The target is an ArsR family transcriptional regulator.

Target sequence: MDCFVNPIKCKLLLEVFSNNRTTAKQLGEKFQDISKATLYRYLNKMLKDDIIKVVEENKIRGTVEKVYAMKLDIADDVNKIIDENSGEEYAQLFTQYMMGFLREFYEYAERKEKDILKDGSGFSVCPVYASIDEIVEVSKKIASILEPLRNNSHEEGRRMHSIGVIITPPKEDEGK

Starting minibinder: DEDVKEAVKSIARALQIASNTDDPEERRAKLKKIREKIDRLQEEGGGPESFSLFRLLEALFGIPEMLEEANQ

The two are predicted to dock like this:
């Protein structure tokens, strides 16, 4: 989680997420405001934390160049979530999901021609108590509201927005 | 139920193959076919477990879809 509060680590991770095959050399060329030692320290921490993986090793005279990608084994992770009730793979999937939105907001922040109050983005949280049946009903209503938008074509005056819906797992009851 | 779980696992395998496809046109074609499979599965509806699986599918599909849109 500290990669989301450290802007440099966050941008490094977003670059790996976006390209899905990145070397330390490529990262160093793009992020010239950090030292090579700091870059390798961040990459090694992300490897240790299973956030990224090495997908290829290229042997260059006297060295090994590692190619990094996000650690995302879609089929295996889905099997573990469904068959093994795996909370770890579920949380890793959510992290990947959130990385997509995070990329869009950081890319937006770098635009010169933007208007936060008029461009239509936003995010909020609404803590609620709900039964499973109430959650399912809310999910159905949201899907029906979004469905007409999914049929829109690209026309002048329409810009692409990603609309995500997040319903967190229930909190555990205290005091038993 | 078990049929929905197996369909979700099959779609996840297809997403893995699509994500490993280097050619952008081929990858987008695979994603389009996968979207159609997801939509057909969701039309059948179901109980709470099925809707949880449908939400998982939407999360899994959304990651590569956002990447494709960002690169346009």
């Amino acid at each position: 989680m500290d990669c989301f509060v450290n802007p440099i680590k966050c941008k490094l991770l977003l670059e790996v997420f976006s390209n899905n095959r990145t070397t330390a050399k490529q990262l160093g060329e793009k992020f010239q405001d950090i030292s090579k030692a700091t870059l390798y320290r961040y990459l090694n921490k992300m490897l240790k934390d299973d956030i990224i993986k090495v997908v290829e090793e290229n042997k260059i005279r006297g060295t090994v160049e590692k190619v990094y990608a996000m650690k995302l084994d879609i089929a295996d992770d889905v099997n573990k979530i469904i068959d093994e009730n795996s909370g770890e793979e579920y949380a890793q999937l959510f992290t990947q999901y959130m990385m997509g939105f995070l990329r869009e907001f950081y890319e937006y922040a770098e635009r010169k021609e933007k208007d936060i109050l008029k461009d239509g983005s936003g995010f909020s949280v609404c803590p609620v108590y709900a039964s499973i049946d109430e959650i399912v009903e809310v999910s159905k209503k949201i899907a029906s509201i979004l469905e007409p938008l999914r049929n829109n074509s690209h026309e002048e005056g329409r810009r692409m927005h990603s609309i995500g819906v997040i319903i967190t797992p229930p909190k555990e009851d205290e005091g038993k | 139920d078990e049929d929905v779980k197996e369909a979700v696992k099959s779609i996840a395998r297809a997403l893995q193959i699509a994500s490993n496809t280097d050619d952008p046109e081929e990858r987008r074609a695979k994603l389009k076919k996968i979207r159609e499979k997801i939509d057909r599965l969701q039309e059948e509806g179901g109980g709470p477990e099925s809707f949880s699986l449908f939400r998982l599918l939407e999360a899994l599909f959304g990651i590569p879809e956002m990447l494709e849109e960002a690169n346009q």

All structures and binding outcomes here are computational predictions, and none comes from an assay.

Under L56S, predicted binding to the target is worse than for the starting design. L56, in the binder's helix 3, only grazes the target's I81, I82 and L93, yet the serine variant cannot be placed reliably on the target. A small polar side chain probably leaves a gap beside this hydrophobic patch or loosens the binder's own packing. The starting design remains the current lead.

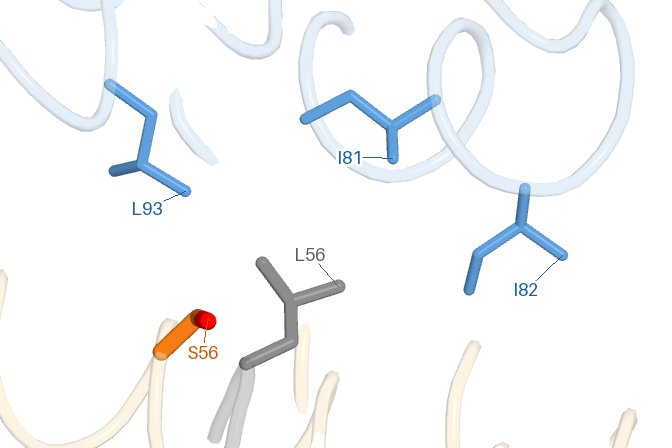
L56S laid onto the earlier design's pose near target I81, I82 and L93, with the old side chain gray, the new one orange and target residues blue. Throughout, dashed lines are the polar contacts of just the one model drawn; the discussion ignores those that don't recur across predictions.

The M66H variant shows essentially unchanged predicted binding. Histidine at this helix 3 position lies against the target's G100 and F101, as methionine does, and adds a backbone hydrogen bond to target R103. Meanwhile, binder I63 trades target Y97 for L72, and binder E69 comes close to the like-charged target E104. These shifts may offset one another, and the mutation is not kept.

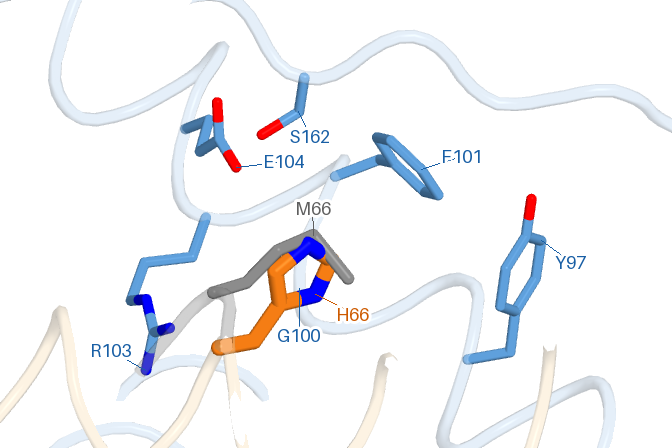
M66H with target Y97, G100, F101, R103 and E104.

The likely effect of L15Y with R55F is that binding gets weaker. In helix 1, tyrosine keeps the leucine's contact with target I74. In helix 3, R55 hydrogen-bonds to the target's S139 and V165 backbone, whereas phenylalanine can only pack, here against V165 and I167. Binder Q16 also loses its packing on target I74. Either the lost hydrogen bonds or crowding by a new ring could be responsible, and both mutations are dropped.

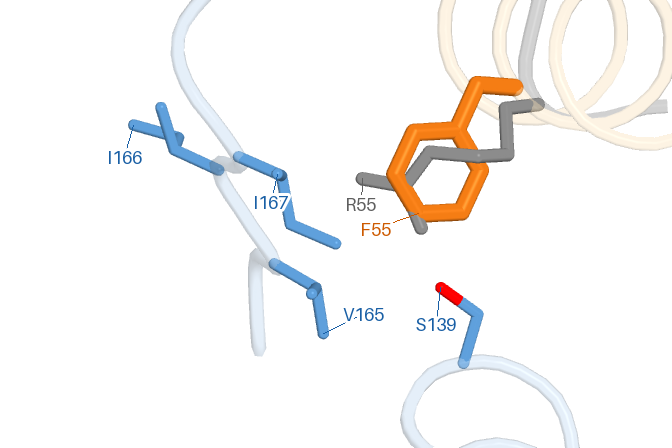
R55F with target S139, V165, I166 and I167.

A12Q with Q16L is predicted to bind far more weakly than the current lead. Both positions are in helix 1, where A12 sits against target V78, and Q16 rests on target I74 and hydrogen-bonds to its backbone. The variant has no dependable bound pose. Glutamine may be too large for the alanine's space, and leucine has no side-chain group for the hydrogen bond, but their effects cannot be separated. Neither is kept.

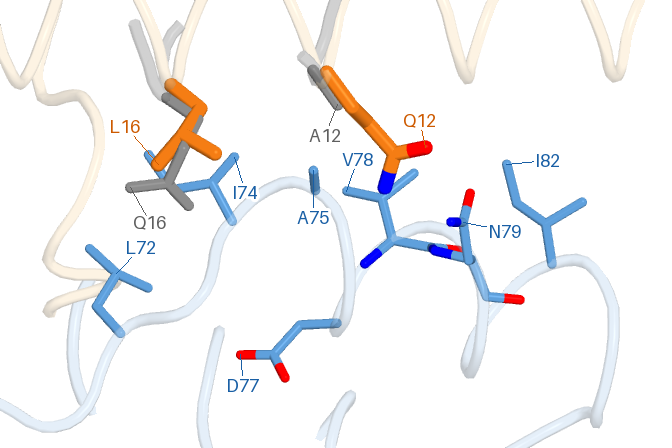
A12Q and Q16L laid onto the earlier design's pose near target I74, A75 and V78.

Relative to the current lead, R13K with E69Y makes the modelled interaction neither stronger nor weaker. Lysine in helix 1 keeps the arginine's charge and its glancing contact with target A75. Tyrosine in helix 3 lies against target M160, as glutamate does. Both positions seem to have some latitude, and the lead stays as it is.

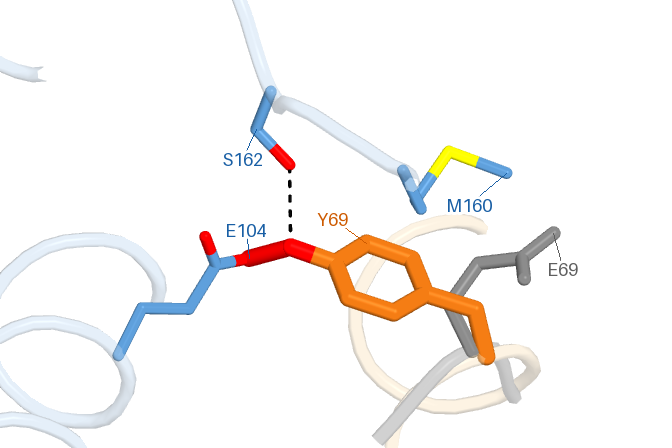
E69Y with target E104, M160 and S162.

Under F51N, predicted binding is better. The helix 3 phenylalanine packs against target V136 and K140. Asparagine keeps the V136 contact and hydrogen-bonds to target S139, while the backbone of binder G46 gains a hydrogen bond to target K140. This partly polar surface appears to suit a small amide better than a bulky ring. The F51N variant becomes the current lead.

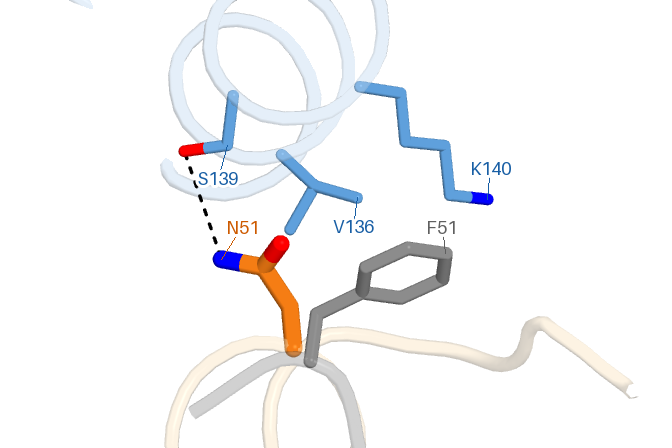
F51N with target V136, S139 and K140.

The L53V and E69P variant shows sharply reduced predicted binding. In the lead, L53 packs against target I82, and E69 touches target M160 while lying near the like-charged E104. With both mutations, no reliable pose emerges. Valine is shorter and less favorable in a helix than leucine, and proline removes a backbone hydrogen-bond donor, so either could disturb helix 3. Both are discarded.

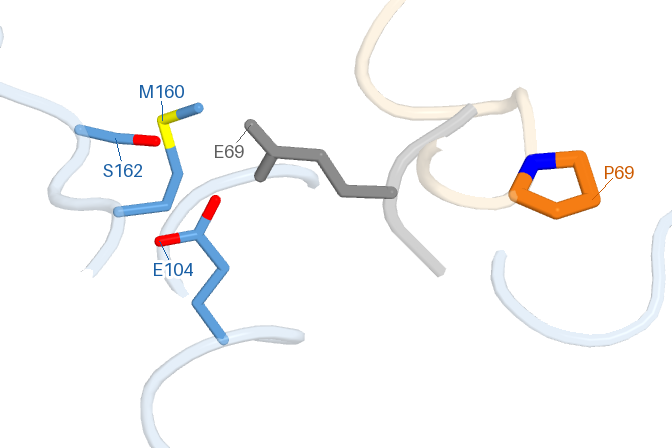
E69P with target E104, M160 and S162.

The likely effect of K9N is that binding gets much weaker. In helix 1, K9 lays its aliphatic stem against target I82 and forms a salt bridge with target D83. The short, neutral asparagine does neither and merely brushes target V78 and N79. New contacts from binder R55 to target S139 and binder L56 to target I82 do not compensate. Reach and positive charge both plausibly matter, and K9 stays.

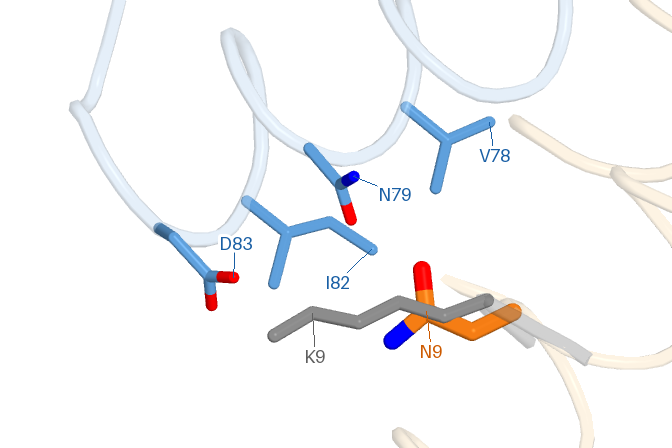
K9N with target V78, N79, I82 and D83.

R55M with N71Q is predicted to bind more strongly than the current lead. Neither original helix 3 residue holds a steady contact in that lead, where N51 now bonds to R55's former partner, target S139. Methionine packs against target I167, and the longer glutamine reaches the backbone of target S18 with a hydrogen bond. Binder M66 also gains contact with target E104. Either mutation could supply the improvement, and both are carried forward into the new lead.

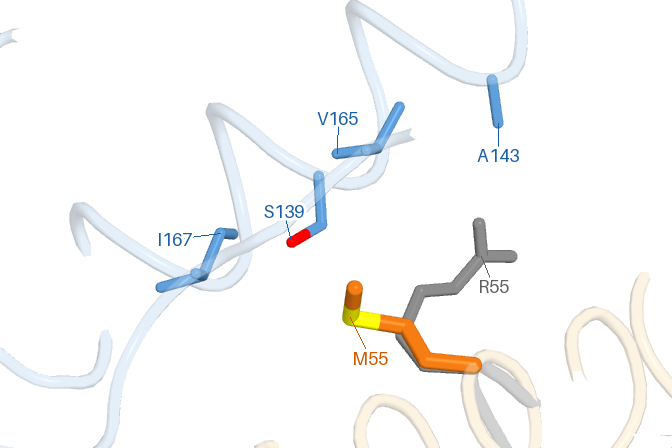
R55M with target S139, A143, V165 and I167.

Relative to the current lead, M66H with Q72S makes the modelled interaction weaker. M66 packs against target G100, F101 and E104, but histidine now holds no lasting contact, and binder I63 loses target Y97. The binder's terminal residue 72 has no stable partner as glutamine or serine. The lost packing points toward M66H, although its neutral result in the starting design means that the background or Q72S must also matter. Neither is kept.

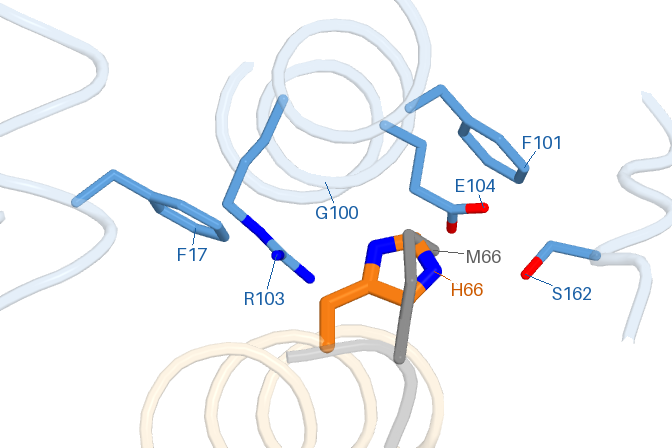
M66H with target F17, G100, F101, R103 and E104.

Under L60I with Q71T, predicted binding is about the same. In helix 3, isoleucine keeps the leucine's contacts with target V78 and L93 and adds I74. Threonine gives up the hydrogen bond to target S18 and only skims that residue, while binder M66 loses target E104. A gain may cancel a loss, or both mutations may matter little. The lead is unchanged.

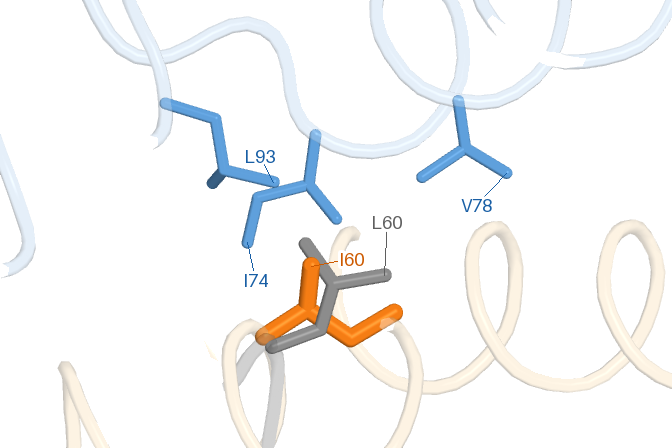
L60I with target I74, V78 and L93.

The Q16I and M66F variant shows greatly reduced predicted binding. Q16 in the lead hydrogen-bonds to the backbone of target I74 and A75, which isoleucine can only pack against. Phenylalanine at binder position 66 keeps target G100 and F101 but loses E104, and binder K9 shifts its packing from target I82 to N79. Leaving the target's backbone without its polar partner is a plausible cause, though the rigid ring may contribute. Both are dropped.

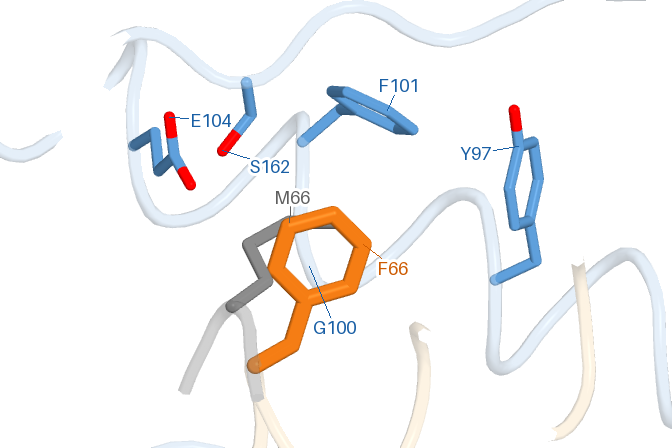
M66F with target Y97, G100, F101 and E104.

The likely effect of K9R with I63Y is that binding gets far weaker. Arginine preserves the lysine's packing on target I82 and its salt bridge with D83. In helix 3, I63 sits against target Q96 and Y97, whereas tyrosine meets F17 and L72 instead. The salt bridge from binder D39 to target R150 disappears, as does the contact between binder M66 and target E104. This suggests that the larger ring shifts the binder, though K9R is not cleared. Neither is kept.

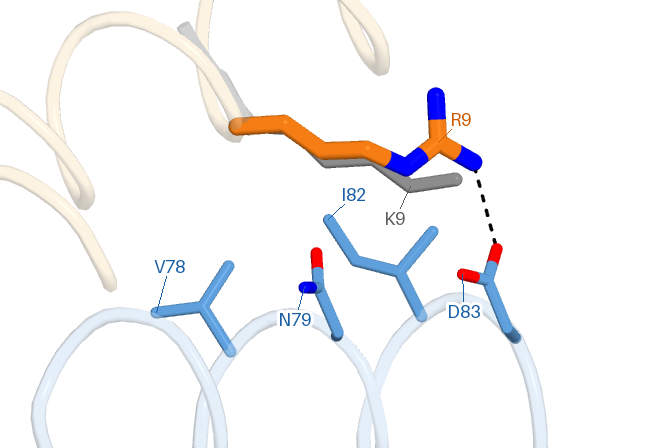
K9R with target V78, N79, I82 and D83.

Q16W with E69L is predicted to bind far more weakly than the current lead. Tryptophan packs against target D73 and I74 but lacks the glutamine's hydrogen bonds to the I74 and A75 backbone. Leucine keeps the glutamate's contact with target M160. Since position 69 has already accepted tyrosine, the loss of Q16 is the likelier cause. The lead is retained.

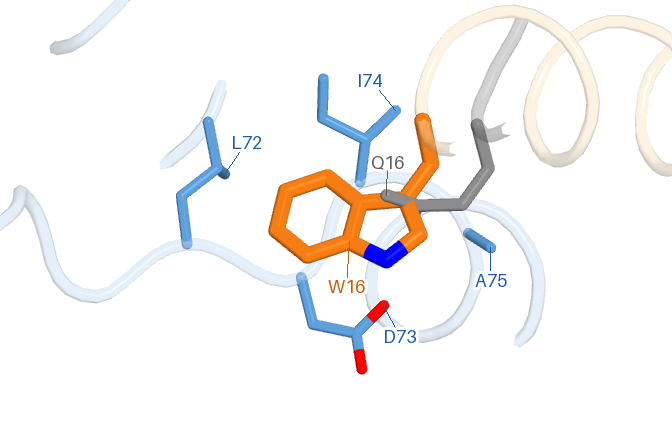
Q16W with target L72, D73, I74 and A75.

Relative to the current lead, L60I with P64L makes the modelled interaction stronger. Isoleucine keeps target L93 and exchanges V78 for I74. P64 has no steady target contact, while leucine packs against I74 and may also make helix 3 more regular. Binder L56 now settles against target V78 and I81, although binder M66 loses target E104. The earlier neutral result for L60I with Q71T hints that P64L matters more, but neither is tested alone. Both are kept.

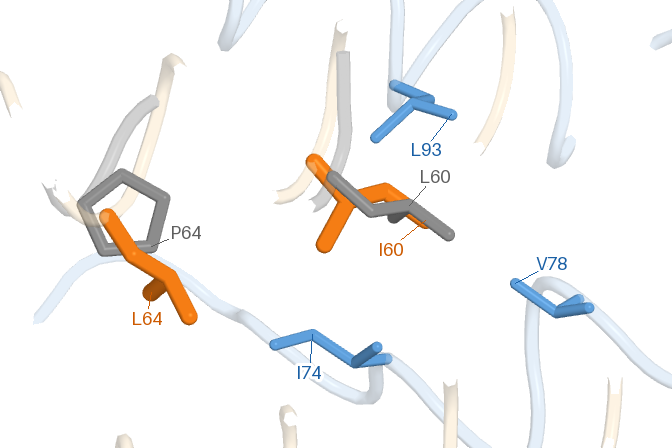
L60I and P64L with target I74, V78 and L93.

This variant is the best overall. It carries F51N, R55M, L60I, P64L and N71Q, and is predicted to bind far better than the starting design, with a confidently modelled interface.

Final sequence: DEDVKEAVKSIARALQIASNTDDPEERRAKLKKIREKIDRLQEEGGGPESNSLFMLLEAIFGILEMLEEAQQ

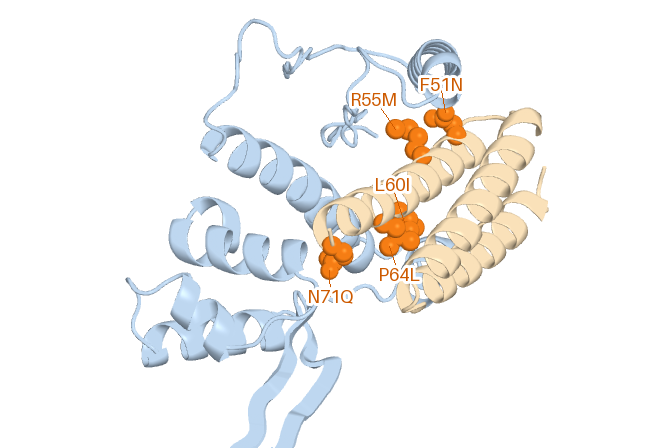
The final complex, with the target pale blue, the binder pale orange and side chains that differ from the start as orange spheres.

The predictions favor aliphatic side chains over the target's hydrophobic patch of I74, V78, I81, I82 and L93. The binder covers it with V8, A12 and L15 from helix 1, and L53, L56, I60 and L64 from helix 3. Further along, binder I63 against target Q96 and Y97, M66 against G100 and F101, and L67 against F17 extend the packing.

Polar residues are favored where they meet a specific partner. Binder position 9 suits a long, positive side chain that crosses target I82 to reach D83. Position 16 suits glutamine, which bonds to the target backbone around I74, and position 51 suits a small amide beside target S139. Binder D39 supplies a salt bridge to target R150. M55 and Q71 arrive together in an improved variant, but their contacts do not persist in the final model, so their roles are less certain. Binder positions 13 and 69 appear to allow some variation.

The clearest changes to avoid are serine at binder position 56 and asparagine at 9, each predicted to weaken binding on its own. Hydrophobic replacements for Q16, aromatic rings at 15, 55 or 63, phenylalanine at 66, glutamine at 12, valine at 53 and proline at 69 also warrant caution, although that evidence comes only from paired mutations.